The target was a carboxypeptidase regulatory-like domain-containing protein from Burkholderiales, and the binder was a 68-residue miniprotein.

Target sequence, possibly a single domain of the protein: MAPNRRGIRGLAGAMLAAGLLLGSAAQAQSESALPTVQKSGAVEYLSGGIGLDESTAIKSASRHWPLSLVFSVQAAGKAEFASDVKLEIRDAKGAVVLETTASGPFLLAKLAPGSYSLRASLAGKTLDRKVQVKAGSSARVELVWPAGTNQGQS

Starting binder sequence: MRYLLILKDRILYVTLENGFLRVRDENGEIIYALYTNKDELGEKYKKAVYEVAKEYYGDENAKLVRVE

Predicted structure:
């Protein structure tokens, strides 16, 4: 029996959805399951969370990262996590500071304090958000595409 | 696309429809769901499906079989 039969229920939002979640076992292994940190220009970031261990590790680490993003698509009944979101982040001057395709539904980015514009694209539909990154804190942003987002892609 | 994920003691049902990857247990309950933005089940997503068997049921020898 998966350890998660107890709390995996909330997977949609959590991992558990994807999911799943719950593992107090995760606390012992979150560091070892974290995706590799990458760079886009000077910005360090990571993305992943298709599997349970990785998603749990990302969630545990997220409180220590200036920016934490979660990507979902609204499906029948509830939102489901989404991967392969194309992400662009611009600073207050309009310069692109991060451009990548997220390899899973979660992305963490180490941005300097300041104001940023997020542009995220999935299946030809774009969501825009503004976010403020403050020293010593973590900004969490959830991006949810409306139902039917995937119809034009087929 | 439809697949069976065959574990030692059970079968899970895997579908990829309109970009939505879903794994269901034998009661029909969705136990894993991810929008992939793909119409084919690529290797990283097959790996994620195998990980469902490992993480939920402890089965590291599950087999994924396409059924059409």
């Amino acid at each position: 029996m998966a350890p998660n039969r107890r709390g995996i229920r909330g997977l949609a939002g959590a991992m558990l959805a994807a999911g799943l979640l719950l593992g107090s076992a995760a606390q012992a292994q979150s560091e070892s399951a974290l995706p590799t940190v990458q760079k886009s220009g000077a910005v360090e970031y990571l993305s992943g969370g298709i599997g349970l261990d990785e998603s749990t590790a990302i969630k545990s680490a997220s409180r220590h990262w200036p920016l934490s993003l979660v990507f979902s698509v609204q499906a029948a009944g509830k939102a489901e996590f989404a991967s392969d979101v194309k992400l662009e982040i611009r600073d207050a001057k309009g310069a692109v500071v991060l451009e990548t395709t997220a390899s899973g539904p979660f992305l963490l980015a180490k941005l300097a304090p300041g104001s940023y514009s997020l542009r995220a694209s999935l299946a030809g539909k774009t969501l825009d958000r503004k976010v403020q990154v403050k020293a010593g804190s973590s900004a969490r942003v959830e991006l949810v595409w409306p139902a039917g987002t995937n119809q034009g892609q087929s | 696309m439809r697949y069976l994920l065959i574990l030692k003691d059970r079968i899970l049902y895997v579908t990829l429809e309109n970009g939505f990857l879903r794994v269901r247990d034998e009661n029909g309950e969705i136990i894993y769901a991810l929008y992939t933005n793909k119409d084919e089940l690529g290797e990283k997503y097959k790996k994620a499906v195998y990980e469902v068997a490992k993480e939920y049921y402890g089965d590291e020898n599950a087999k994924l079989v396409r059924v059409e």

The site comprised target residues E80 to V85, neighbouring residues such as V73, P105, L122 and N150, and the segment from I50 to D53. The binder met it mainly with its third and fourth strands and first helix. Each mutant was compared with the parent sequence, meaning the best design up to that point. All structures and outcomes were computed rather than measured, with each replacement judged at the predicted interface.

## Mutant 1: N18→Y

For the N18→Y mutant, binding was expected to be about level with that of the parent sequence. This binder loop residue made a backbone hydrogen bond to target N150, which survived the replacement. The tyrosine added packing against target G152, and binder F20 and Y35 gained contacts with N150, but F20 lost target A75. The parent sequence was retained.

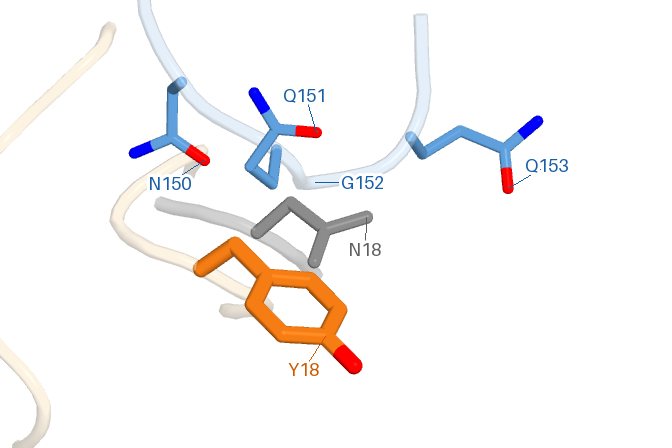
N18→Y near target N150 and G152, with the old side chain gray, the new one orange and target residues blue. Throughout, dashed lines are the polar contacts of just the one model drawn; the description keeps to bonds found in a majority of the models.

## Mutant 2: N37→D

N37→D made little difference to predicted binding. In the binder loop after strand 4, asparagine had rested against target L122. In a shifted pose, aspartate instead packed against target D84 and formed a backbone hydrogen bond with it. Repulsion between the carboxylates, together with binder F20's loss of target V73 and A75, may have cancelled any gain. The replacement was not kept.

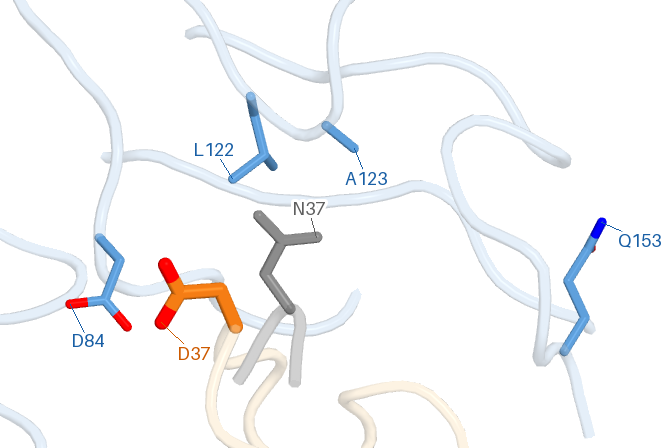
N37→D with target D84, L122 and A123.

## Mutant 3: A33→V

Carrying A33→V, the binder was predicted to interact far more weakly than the parent sequence did. Alanine on strand 4 had lain against target E80, whereas the mutant could not be placed reliably. The branched valine may have been too bulky for that close approach, and alanine stayed.

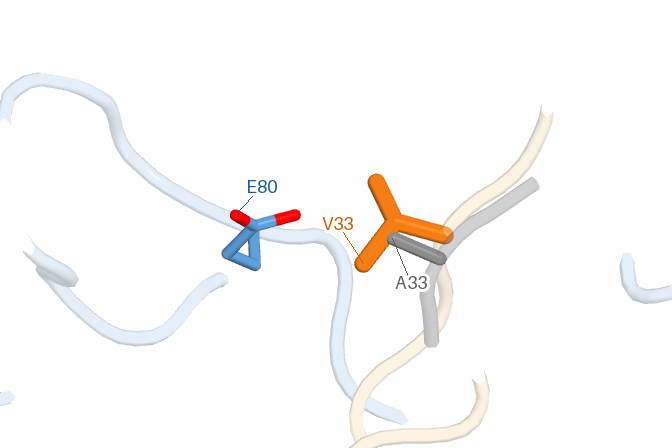
A33→V beside target E80.

## Mutant 4: F20→D

Predicted affinity fell for the F20→D mutant. The phenylalanine on strand 3 had covered target V73, A75 and E80, and without it the binding geometry became uncertain. Aspartate probably suited this patch poorly, offering little nonpolar surface and bringing a negative charge towards E80. Phenylalanine was retained.

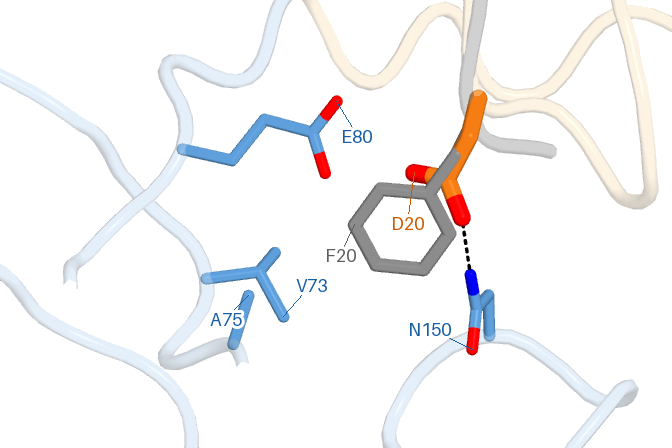
F20→D with target V73, A75 and E80.

## Mutant 5: Y56→H

The computed verdict on Y56→H was essentially unchanged binding. The tyrosine on helix 1 had only grazed target G19 and L20, and histidine found no consistent partner. Although the pose moved, this position appeared peripheral to the interface, and the parent sequence stood.

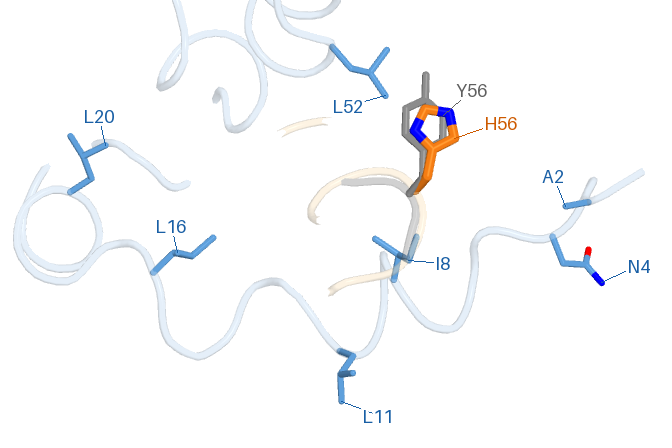
Y56→H with target residues including L16, L20 and L52.

## Mutant 6: K38→M

For K38→M, expected binding was on a par with that of the parent sequence. The loop lysine had made only marginal contact with target D84, so there was apparently no firm salt bridge to lose. Methionine made no lasting contact and was not adopted.

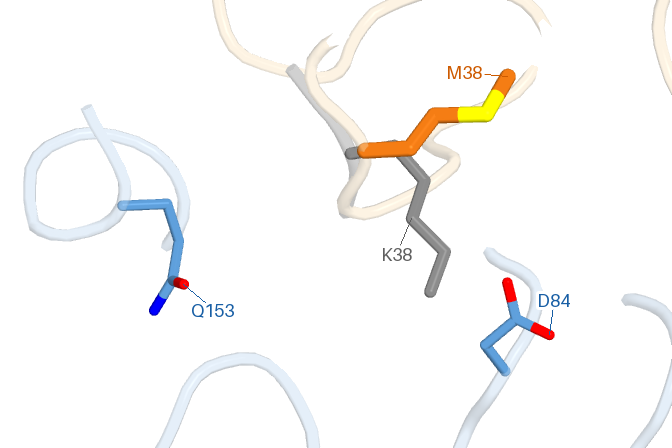
K38→M with target D84 and Q153.

## Mutant 7: E51→L

E51→L made predicted binding much stronger. Both glutamate and leucine at this helix 1 position merely brushed target G51, so the local contacts did not explain the gain. The pose shifted, however: binder N37 reached target A123, binder K44 formed a hydrogen bond to target S83, and binder Y45 packed against S83 in place of target I50. Removing a negative charge while keeping a helix-favouring side chain may have let the binder settle more closely. This mutant became the parent sequence.

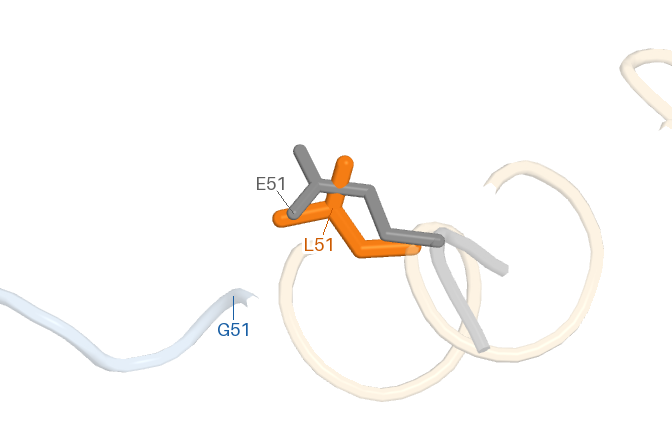
E51→L beside target G51.

## Mutant 8: Y35→E

With Y35→E, the modelled interaction was far weaker than that of the new parent sequence. The tyrosine on strand 4 had packed against target V73, A82 and L122, while its backbone hydrogen-bonded to the backbones of target F81 and S83. No dependable arrangement emerged for the mutant. Glutamate could in principle make the same backbone bonds, so the likelier problem was exchanging a ring for a charge on a nonpolar patch. Tyrosine was kept.

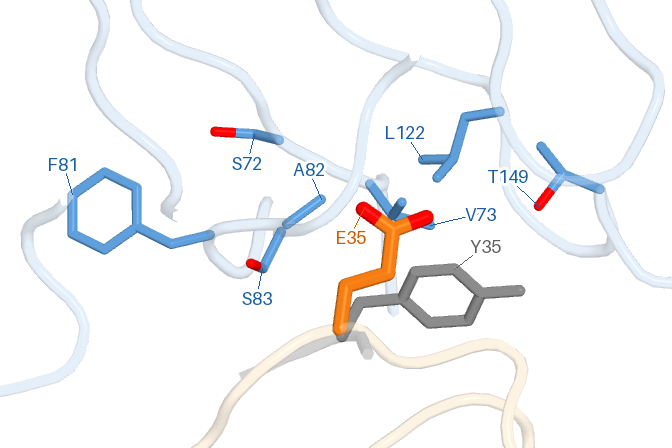
Y35→E overlaid on the parent's pose, with target V73, F81, A82, S83 and L122.

## Mutant 9: A48→S

Predicted affinity went down with A48→S. In the parent sequence, this helix 1 alanine only skimmed target I50, whereas serine packed against it. The closer contact presumably put a polar hydroxyl against a hydrocarbon side chain, and serine also favours helices less. Alanine remained.

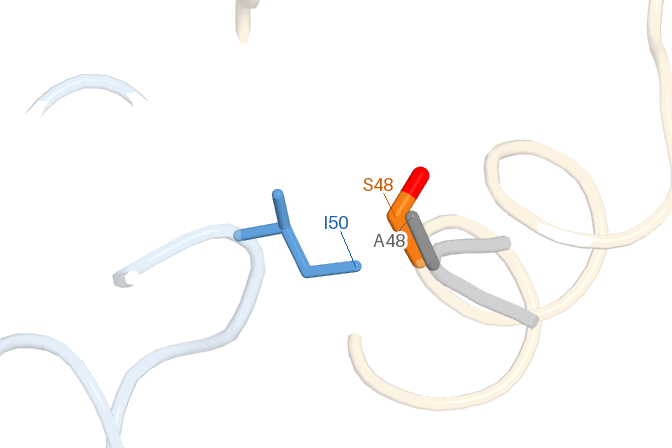
A48→S beside target I50.

## Mutant 10: L34→Y

The prediction for L34→Y was much poorer binding. Leucine on strand 4 had nestled among target I50, F81, A82, S83 and P105, but the mutant's position on the target was left in doubt. This largely nonpolar recess probably could not accommodate a longer, rigid ring with a hydroxyl tip. The replacement was discarded.

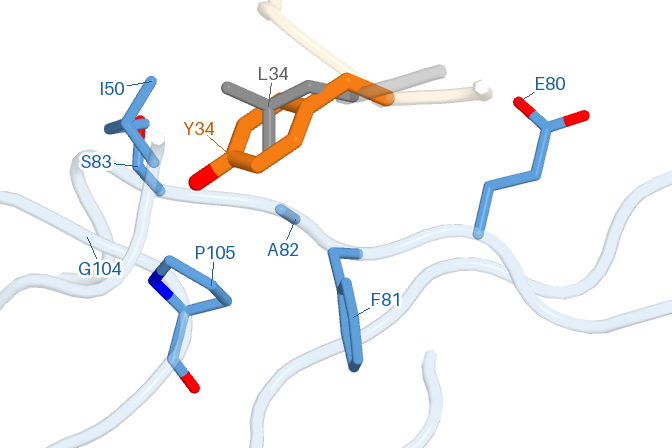
L34→Y among target I50, F81, A82, S83 and P105.

## Mutant 11: E55→N

For the E55→N mutant, binding was expected to be weaker than for the parent sequence. The helix 1 glutamate had lain along target G51, L52 and D53, hydrogen-bonding to the backbones of L52 and D53. The shorter asparagine kept only the packing against L52. Glutamate's reach and hydrogen bonds apparently outweighed repulsion from the acidic D53, and it was retained.

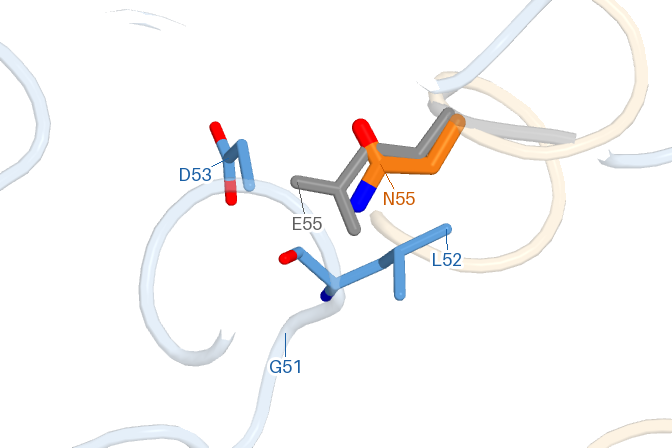
E55→N with target G51, L52 and D53, the parent binder overlaid on the mutant's pose.

## Mutant 12: Y45→K

Y45→K weakened predicted binding. The helix 1 tyrosine had hydrogen-bonded to target S83 and D84 and rested against S83. Lysine, despite a charge complementary to D84, held no stable contact. Binder Y32, N37 and K44 also lost contacts, suggesting that the ring helped seat the surrounding interface. Tyrosine stayed.

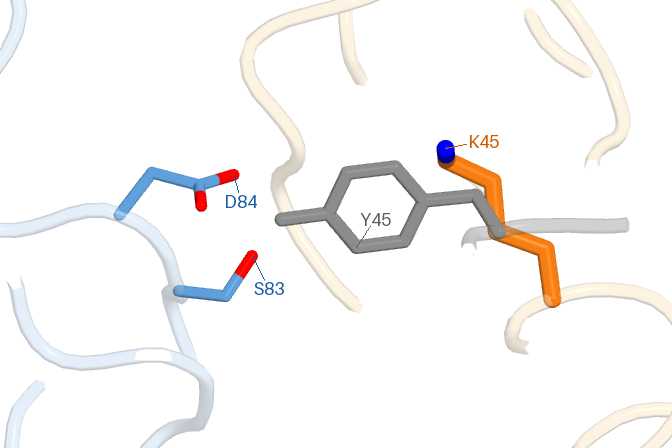
Y45→K with target S83 and D84.

## Mutant 13: N37→Q

Carrying N37→Q, the binder formed a stronger predicted interaction than the parent sequence did. Asparagine had simply packed against target L122 and A123. Glutamine kept the L122 contact and added hydrogen bonds to the target backbone at S83, D84 and A123. Its extra methylene probably brought the neutral amide within reach of these groups. This mutant, which also carried E51→L, became the parent sequence.

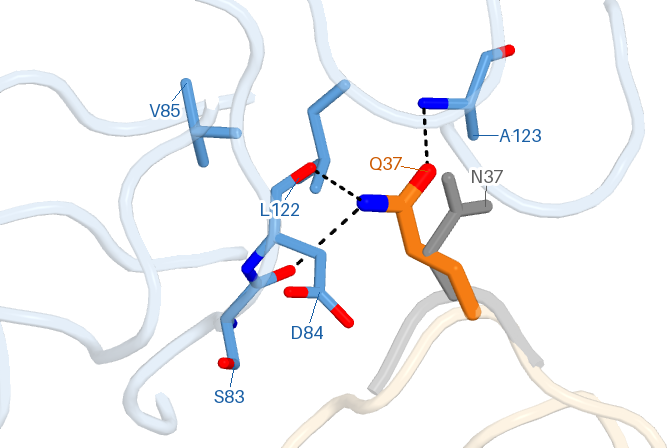
N37→Q with target S83, D84, L122 and A123.

## Mutant 14: Q37→Y

Predicted affinity dropped sharply for Q37→Y. Tyrosine lay against target D84, L122 and A123 but made none of glutamine's hydrogen bonds to the target backbone. Added packing seemed a poor substitute for a well-placed amide, and glutamine was kept.

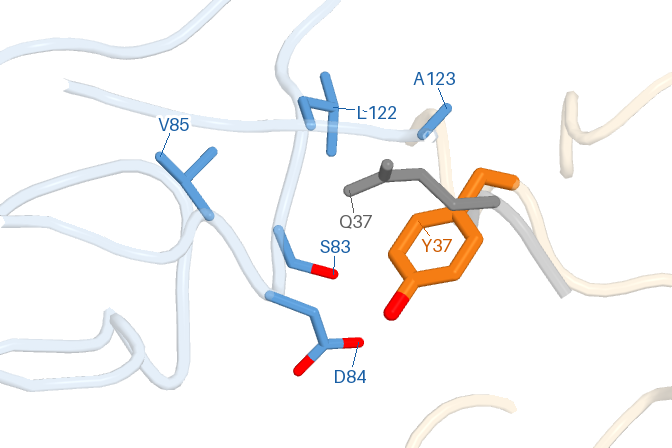
Q37→Y with target S83, D84, L122 and A123.

## Mutant 15: A48→L

The computed verdict on A48→L was a large loss of binding strength. Leucine turned alanine's glancing contact with target I50 into full packing, but binder Y45 no longer packed against target S83, nor binder E55 against target D53. The larger side chain may have propped the helix away from the surface. Taken with the serine result, this suggested a preference for a small, nonpolar residue, and alanine remained.

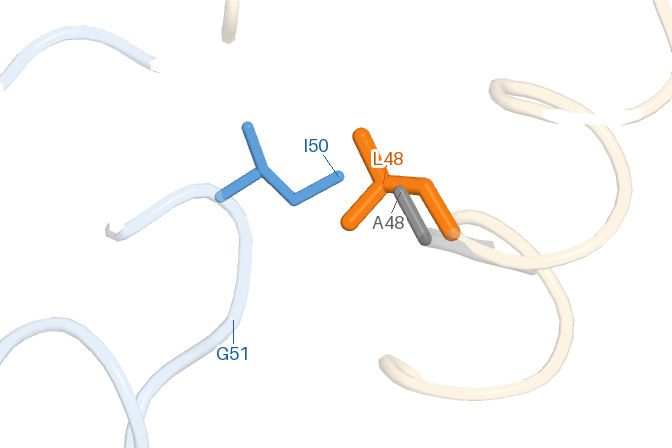
A48→L with target I50 and G51.

## Mutant 16: L51→Y

For L51→Y, binding was expected to be far weaker than for the parent sequence. Tyrosine pressed against target G51, which leucine had scarcely reached. Binder E55, a helical turn away, lost its packing against target G51 and D53 and its hydrogen bond to the D53 backbone. The ring may have crowded out this more useful neighbour, and leucine was retained.

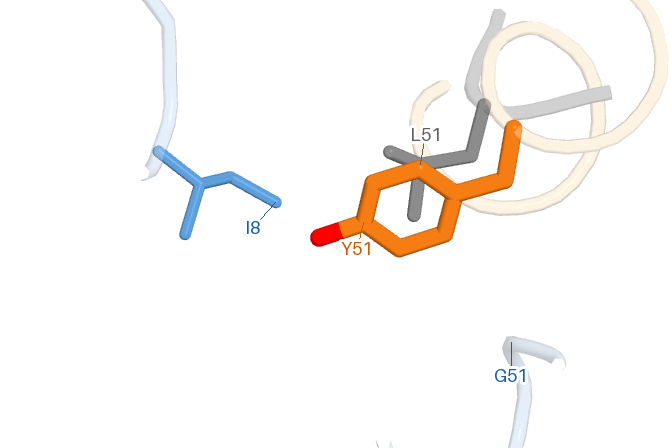
L51→Y with target I8 and G51.

## The final design and the target's preferences

The best design combined E51→L and N37→Q. Its interface was modelled with confidence, and its predicted binding was far stronger than that of the starting binder.

Final binder sequence: MRYLLILKDRILYVTLENGFLRVRDENGEIIYALYTQKDELGEKYKKAVYLVAKEYYGDENAKLVRVE

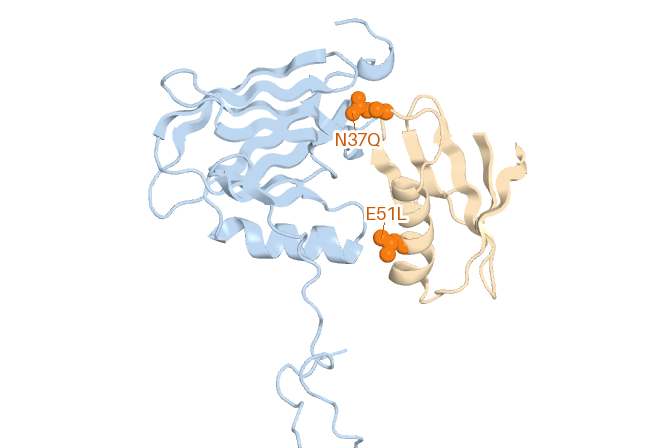
The final complex, with the target pale blue, the binder pale orange and the replaced side chains L51 and Q37 as orange spheres.

The predictions favoured a nonpolar centre on the binder's strands: F20 over target V73 and A75, L34 between target I50 and P105, and Y35 against target V73, A82 and L122, with its backbone paired to the target's. A small A33 fitted beside target E80, which also formed a salt bridge with binder R22, a position left untested.

Around that centre, they favoured polar side chains long enough to reach their partners. Binder Q37 and E55 engaged the target backbone, while Y45 and the untested K44 engaged target S83 and D84. Along the helix, alanine was preferred at 48 and leucine at 51, although neither made much direct contact. The replacements tried at binder positions 18, 38 and 56 mattered little.

The predictions disfavoured charged residues in place of the rings at binder positions 20, 35 and 45, serine at 48 and the shorter asparagine at 55. They strongly disfavoured extra bulk at 33, 34 and 48 and tyrosine at 37 or 51. At 37, 48 and 51, the bulkiest side chain tried gained packing of its own while other contacts were lost, so added contact alone was a poor guide to predicted affinity.